Designing an antibody Fv against L-dopachrome isomerase

The target is L-dopachrome isomerase from Marinilabiliaceae, with this sequence: MPLLKISTNKPFDASTQQAFLKDASQKVAETLQKSEKYVMTLFEPTVPMTFGGTDEPTAYLEIKSIGLTTQQVNLLTKEIADLAHAKLGINPERIYIEFADAPANRWGWNRTTF

The site consists mostly of loops. It includes the largely polar stretch Q33 to Y38 and nearby helix residues, a patch around M1, I66, P103 and A104, and the tail from W109 to F114.

The starting binder is: VH: EVQLVESGGGLIQPGGSLRLSCAASGFTFSKEDMSWVRQAPGKGLEWVSVIYIVGNTFYADSVKGRFTISRDNSKNTLYLQMSSLRAEDTAVYYCAREAPPFRLYWGQGTMVTVSS VL: DIQMTQSPFTLSASVGDRVTITCRASQSIDTFLNWYQQKPGKAPKLLIYAASRLESGVPSRFSGSESGTDFTLTISSLQPEDFATYYCQQVLRYPWTFGQGTKVEIK

The predicted pose of the binder on its target:
Amino acid sequence: MPLLKISTNKPFDASTQQAFLKDASQKVAETLQKSEKYVMTLFEPTVPMTFGGTDEPTAYLEIKSIGLTTQQVNLLTKEIADLAHAKLGINPERIYIEFADAPANRWGWNRTTF
Amino acid sequence: EVQLVESGGGLIQPGGSLRLSCAASGFTFSKEDMSWVRQAPGKGLEWVSVIYIVGNTFYADSVKGRFTISRDNSKNTLYLQMSSLRAEDTAVYYCAREAPPFRLYWGQGTMVTVSS
Amino acid sequence: DIQMTQSPFTLSASVGDRVTITCRASQSIDTFLNWYQQKPGKAPKLLIYAASRLESGVPSRFSGSESGTDFTLTISSLQPEDFATYYCQQVLRYPWTFGQGTKVEIK
Repeated sequence: MPLLKISTNKPFDASTQQAFLKDASQKVAETLQKSEKYVMTLFEPTVPMTFGGTDEPTAYLEIKSIGLTTQQVNLLTKEIADLAHAKLGINPERIYIEFADAPANRWGWNRTTF
Repeated sequence: EVQLVESGGGLIQPGGSLRLSCAASGFTFSKEDMSWVRQAPGKGLEWVSVIYIVGNTFYADSVKGRFTISRDNSKNTLYLQMSSLRAEDTAVYYCAREAPPFRLYWGQGTMVTVSS
Repeated sequence: DIQMTQSPFTLSASVGDRVTITCRASQSIDTFLNWYQQKPGKAPKLLIYAASRLESGVPSRFSGSESGTDFTLTISSLQPEDFATYYCQQVLRYPWTFGQGTKVEIK
């Protein structure tokens, strides 16, 4: 747990997807001040999507964790949007990021909860 | 068996420098964040610094600008380079790692004494 | 930073006593709280993790509980080897922060 998922209508090759995921994982760990060993990132490319009624390049991200603060949310919003723009060429105006917090006992790992 | 063995402690004068080492075994060192935690004689525990898997670092305010944490993954070794040492840096320095789920494990520590 | 406030600072008890030590976090840390035992000249030893989970090899007389940001370590029947200093620690995020410690002394 933290988890970052990105879905986009833009196609990318595997190496670009992996590079973004690695950079995002580092950003999440640093900004949340958590060990990167608990960070999962995943990429869904070439998903049919619209935003504002058009199919121009867009992305939807989910960031889920435990104990998110308002300041962390604000900082990650900027950092992840900037990363997606720089690495994937997706306009920040066409990016949604949804944050969710769940208590430790709602995260399963290794046949148990946290 | 997981082991963390600190070394390099000793007596040093104020303003001096010292490098601590922590030899790690029994786990995949390169996939772990590593920390230093210290304890002044007769006092409580104070976290000093962490180095992330990717090499980024955080420091306690009390040591920023004077201490440098580093790692050598090829030698399974964590380091703490201390400079501009002060009397209040006198402590046992522990190497520590967090094992999932969030269990913290410690070495036996190495003593640093800063005294004239 | 998340501050941990531990009480009491010292506690005098006899063998067989029920001992309770408390720790309060300055903000929510969920269950990311560990309890340690430390004997003179030794490193801290993990007793309880995730607020209430007993570490392997630790006697069942040790237990942990939580209510909101208040955490409790209990020793149900104190043994001679339990005279030590106890620390709580939050492990939710860096910097890791510790309670000031509770020294359990023989009465």

Binder residues are marked VH or VL, and target residues carry no prefix. Numbering runs sequentially along each chain. Every structure and outcome here comes from computer prediction, and none from an assay. Each step mutates the best design so far, called the reference, and only improvements are carried forward.

1. VL D30 in CDR-L1 rests against I66, P103 and A104 and hydrogen-bonds to the A104 backbone. What does VL D30Q do? The predicted effect is negative. Glutamine keeps the hydrogen bond but packs only against P103, suggesting that the shorter aspartate fits this patch more closely.

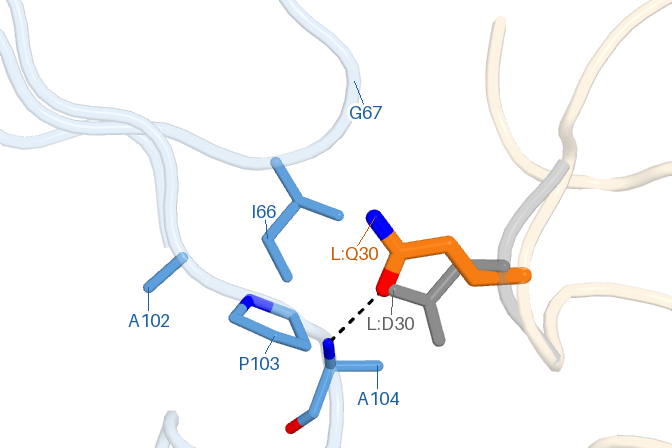
VL D30Q, with the old side chain in gray, the new one in orange, and target residues including I66, P103 and A104 in blue. Throughout, dashed lines are the polar contacts of just the one model drawn; the description keeps to bonds found in a majority of the models.

2. VH I53 in CDR-H2 only grazes E36 and K37. Does VH I53L matter? It is predicted to be tolerated. Leucine still brushes K37, and with so little contact the shift in branching probably counts for little.

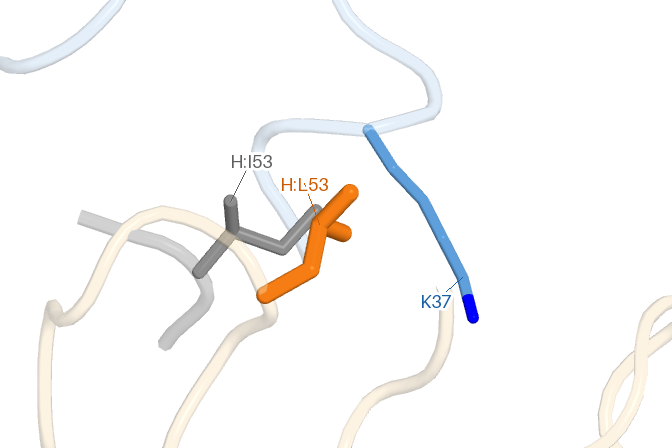
VH I53L near K37, with the old binder laid onto the new pose.

3. How does VH P100V fare, replacing a CDR-H3 proline that lies against K37, Y38 and W109? The predicted effect is neutral. Valine touches the same residues, so a compact nonpolar side chain seems sufficient, with or without the ring.

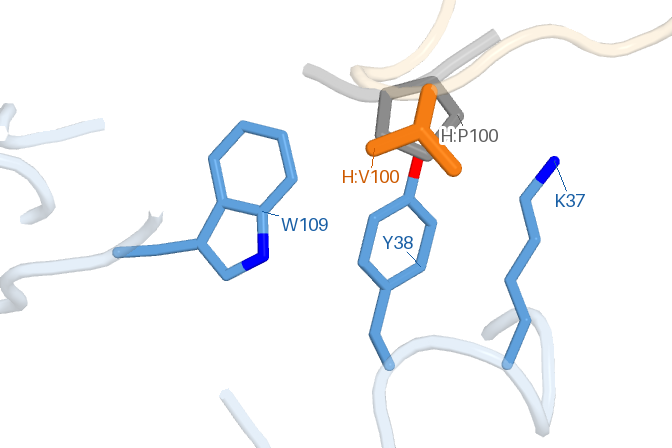
VH P100V beside K37, Y38 and W109.

4. VL F32 in CDR-L1 covers M1, I66 and A104. What follows from VL F32L? The mutation is predicted to be tolerated, and the reference stays unchanged. Leucine reaches only I66, but new contacts elsewhere may compensate, including hydrogen bonds from VL R53 to T113 and from the VL L92 backbone to K34.

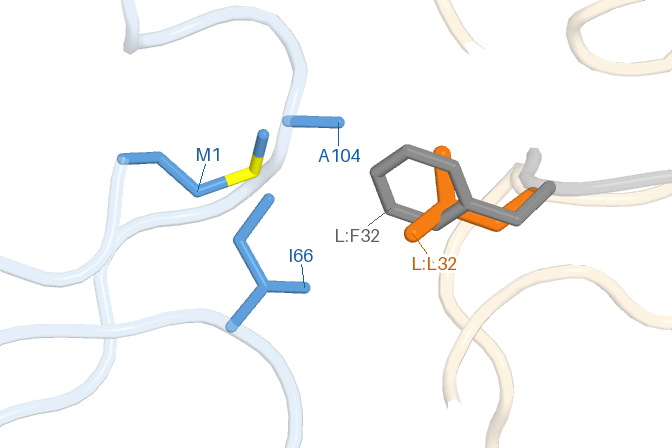
VL F32L with M1, I66 and A104.

5. What happens when VH V54T adds a hydroxyl to a CDR-H2 position that leans on Q26? The prediction is essentially unchanged. Threonine touches E36 and hydrogen-bonds to it, a gain perhaps offset by lost packing elsewhere against E30, S35 and Y38.

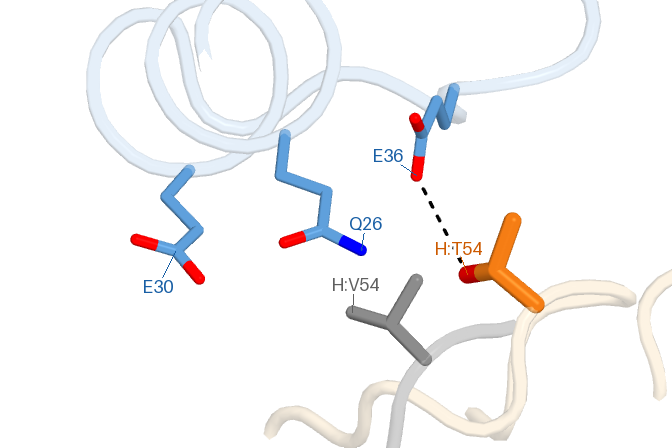
VH V54T with Q26, E30 and E36.

6. VH V54 contacts Q26, while VL F32 contacts M1, I66 and A104. What comes of VH V54H + VL F32Y? The pair is predicted to be severely damaging. No reliable pose emerges, so contacts cannot explain the result, and neither of these larger, more polar side chains can be blamed alone.

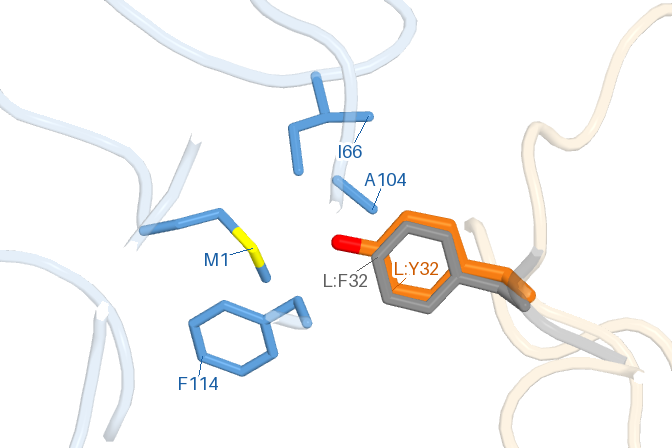
VL F32Y with M1, I66, A104 and F114.

7. VH D33 in CDR-H1 both packs against S35 and hydrogen-bonds to it. What if VH D33N removes its charge? The predicted effect is negative. Asparagine retains the bond without the packing, and VH V54 and VH N56 lose their contacts with Q26 and E30. The carboxylate may help position the heavy chain along this lysine-bearing loop.

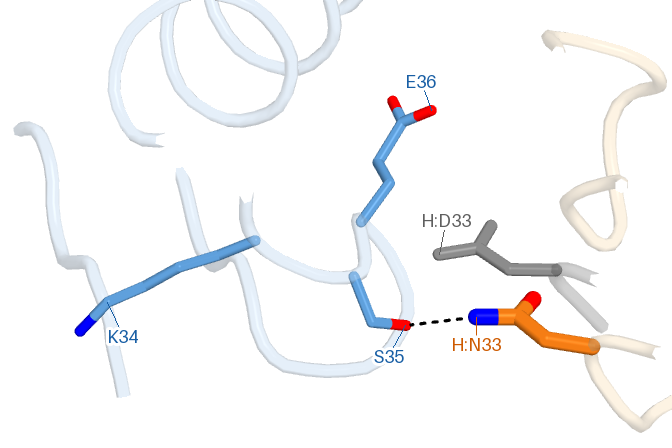
VH D33N beside K34, S35 and E36.

8. VH P101 in CDR-H3 sits against W109 and F114. How does VH P101L compare? It is predicted to be advantageous and becomes part of the reference. Leucine keeps both aromatic partners and adds a backbone hydrogen bond to Y38, while VH Y52 gains one to the K34 backbone. Replacing proline frees a backbone NH and relaxes the loop, which plausibly improves the fit.

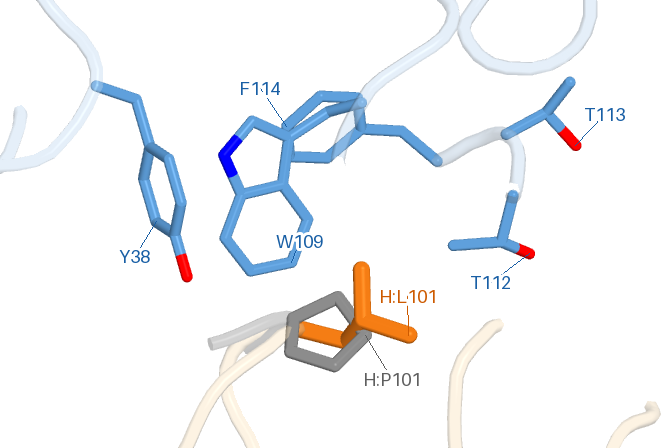
VH P101L among Y38, W109 and F114.

9. VH F102 in CDR-H3 nestles among M1, Y38 and F114, and VL Y94 in CDR-L3 lies along Q33 and K34, hydrogen-bonding to Q33 through its backbone. What is the effect of VH F102S + VL Y94N? In prediction it is strongly negative. Serine makes no lasting contact, and asparagine keeps only a backbone bond to Q33. Lost aromatic packing is the likely cause, though each ring's share is unknown.

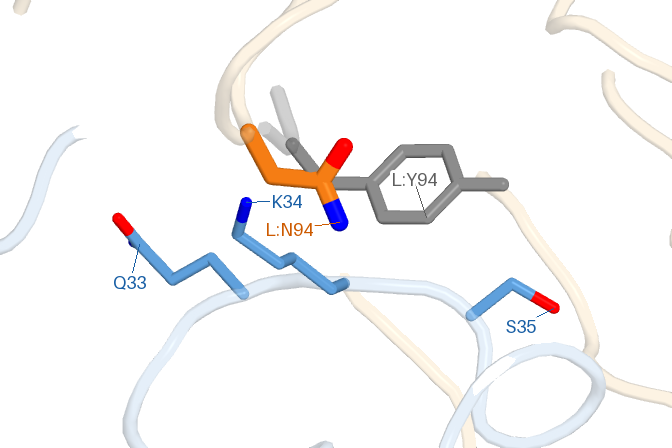
VL Y94N beside Q33, K34 and S35.

10. VL L92 in CDR-L3 makes only glancing contact with K34 and I66. What does VL L92W bring? The mutation is predicted to be damaging. Tryptophan packs against K34, I66 and G67, but VL D30 loses I66 and VH F58 loses E30. The bulky ring may gain its contacts by disturbing others.

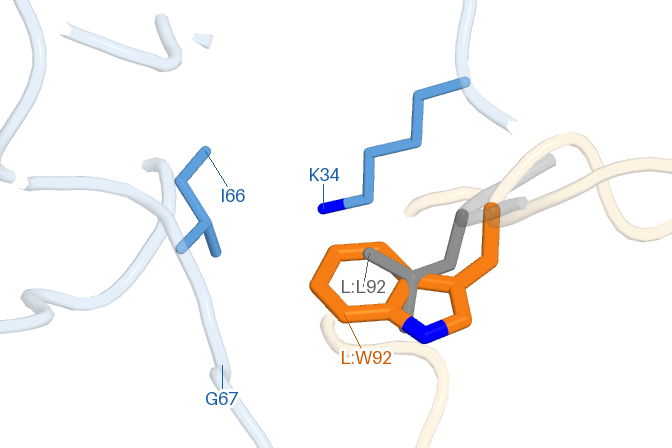
VL L92W with K34, I66 and G67.

11. VH K31 in CDR-H1 just brushes K37. Does the charge reversal VH K31D change anything? Its predicted effect is neutral, so it is not kept. An acid might suit a neighboring lysine, but this aspartate also scarcely reaches K37, probably too remote to matter alone.

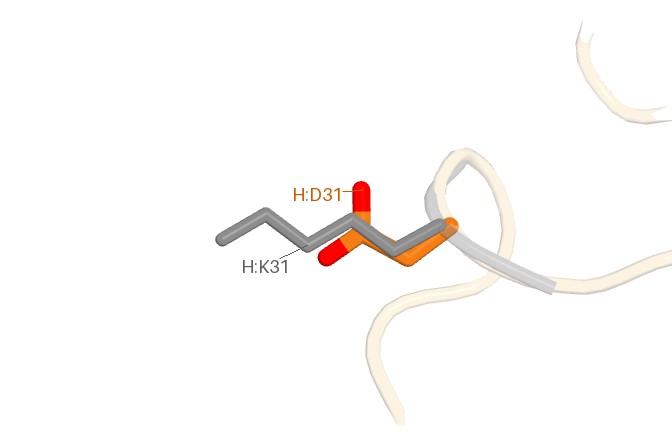
VH K31D, with no target residue close enough to be drawn.

12. VH Y52 in CDR-H2 rests on S35 and hydrogen-bonds to the K34 backbone, while VL F32 covers M1, I66 and A104. How does VH Y52K + VL F32L turn out? The predicted effect is negative. Lysine keeps the bond but loses S35, and leucine touches only I66. Since VL F32L is tolerated on the earlier reference, suspicion falls on the lysine, whose charge may sit poorly near K34 and K37.

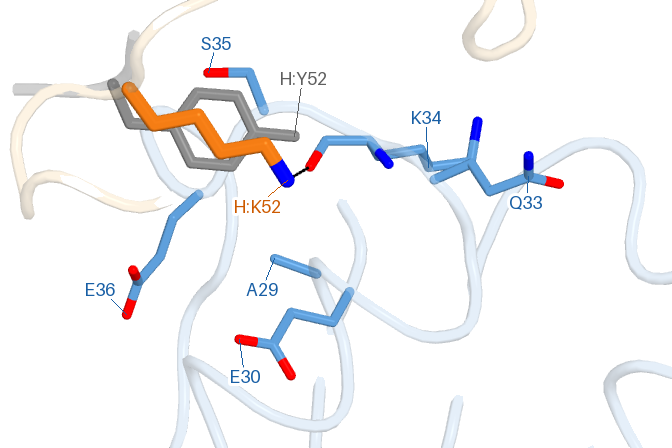
VH Y52K with target residues including K34, S35 and E36.

13. VL R53 in CDR-L2 hydrogen-bonds to the T113 side chain and the backbones of T113 and F114. What does VL R53G do? It is predicted to be damaging. Glycine has no stable contact with the target, which suggests that arginine's reach and hydrogen-bond donors help hold the tail.

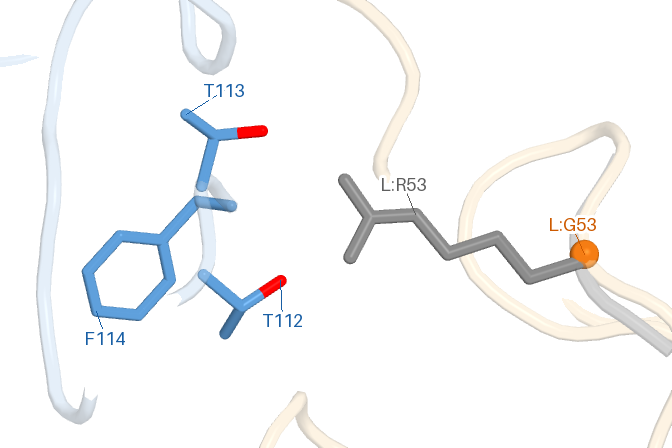
VL R53G near T112, T113 and F114.

14. With VH K31 grazing K37 and VL F32 against M1, I66 and A104, what comes of combining VH K31D + VL F32L? The predicted effect is positive, and both mutations enter the reference. Aspartate still hardly meets K37, and leucine keeps I66 and A104. VL D30 gains P103, while VL L92 gains I66 and a backbone bond to K34. The smaller leucine may let its neighbors settle, but each mutation is neutral in its separate step, so neither earns sole credit.

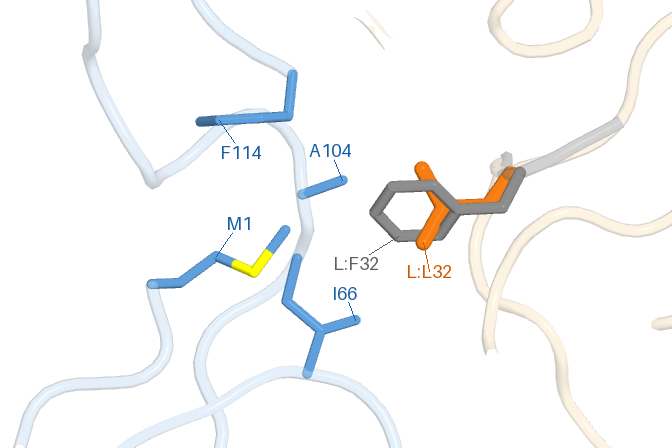
VL F32L with M1, I66, A104 and F114.

15. VH Y52 now lies against S35 and E36, still bonded to the K34 backbone. What happens with VH Y52D? It is predicted to be highly advantageous and gives a new reference. Aspartate keeps S35 and hydrogen-bonds to the E36 backbone, despite that residue's like charge. VH V54 and VH N56 also engage E36, and the VH D31 backbone bonds to K37, although VH L101 loses its Y38 bond and W109 packing. The short side chain probably lets CDR-H2 close in on the target loop.

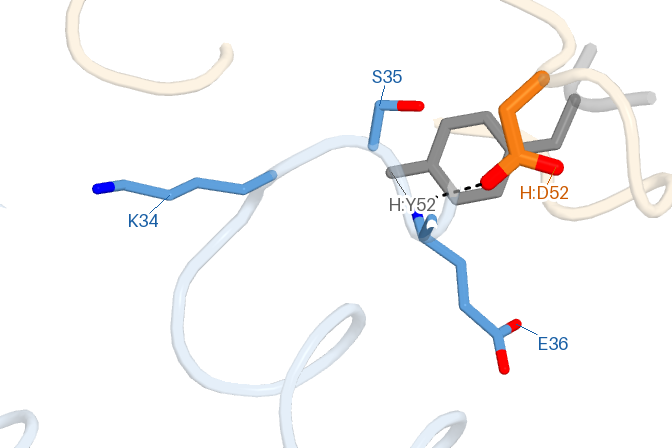
VH Y52D beside K34, S35 and E36.

16. VH D31 now hydrogen-bonds to K37 through its backbone. How does VH D31N fare? It is predicted to be tolerated. Asparagine makes the same bond, so a negative charge appears unnecessary here.

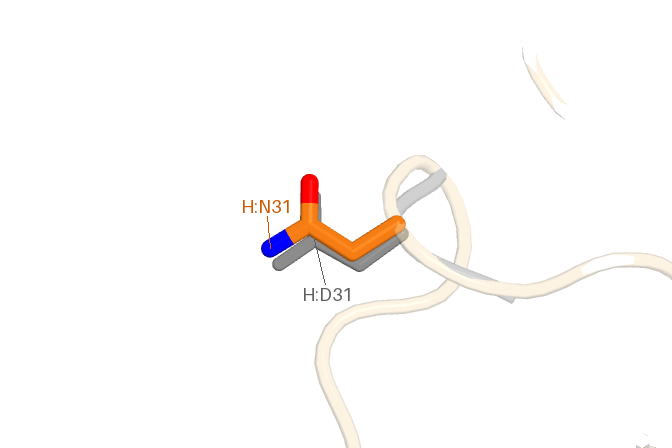
VH D31N, with no target residue near enough to be drawn.

17. VH D52 touches S35 and bonds to the E36 backbone, while VL R53 bonds to T113 and F114. What results from the charge-preserving VH D52E + VL R53K? The predicted effect is negative. Glutamate keeps the aspartate's contacts, but VH D31 and VH I53 lose K37, and VH F58 loses K34. Lysine bonds only to the T113 backbone. The longer acid, the reduced bonding to the tail, or both could be responsible.

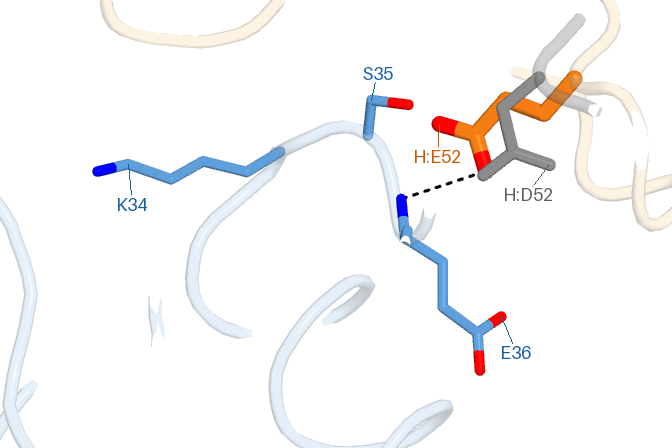
VH D52E beside K34, S35 and E36.

The best design overall comes from step 15 and carries VH K31D + VH Y52D + VH P101L + VL F32L. It is predicted to be far better than the start, with a confidently modelled interface.

Its sequence is: VH: EVQLVESGGGLIQPGGSLRLSCAASGFTFSDEDMSWVRQAPGKGLEWVSVIDIVGNTFYADSVKGRFTISRDNSKNTLYLQMSSLRAEDTAVYYCAREAPLFRLYWGQGTMVTVSS VL: DIQMTQSPFTLSASVGDRVTITCRASQSIDTLLNWYQQKPGKAPKLLIYAASRLESGVPSRFSGSESGTDFTLTISSLQPEDFATYYCQQVLRYPWTFGQGTKVEIK

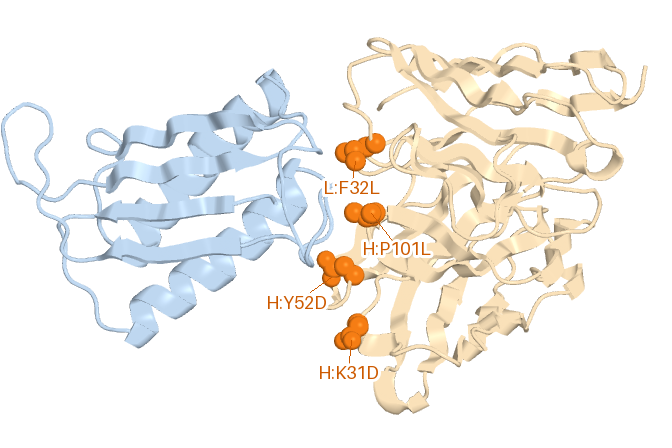
The final complex, with the target in pale blue, the binder in pale orange, and side chains that differ from the start as orange spheres.

Along the target's Q33 to K37 stretch, the predictions favor short hydrogen-bonding side chains, namely aspartate at VH 52 and VH 33, with tyrosine retained at VL 94. Against Y38, W109 and F114 they favor a nonpolar CDR-H3: proline or valine at VH 100, leucine at VH 101 and phenylalanine retained at VH 102. Arginine at VL 53 suits the tail's backbone. The patch around I66 suits aspartate at VL 30 and leucine at VL 32, the latter accompanied by aspartate or asparagine at VH 31.

The predictions argue against tryptophan at VL 92, glutamine at VL 30, asparagine at VH 33 and removing the VL 53 side chain. On the evidence of paired mutations only, they also discourage long charged residues at VH 52, histidine at VH 54 with tyrosine at VL 32, and losing the rings of VH F102 and VL Y94 together.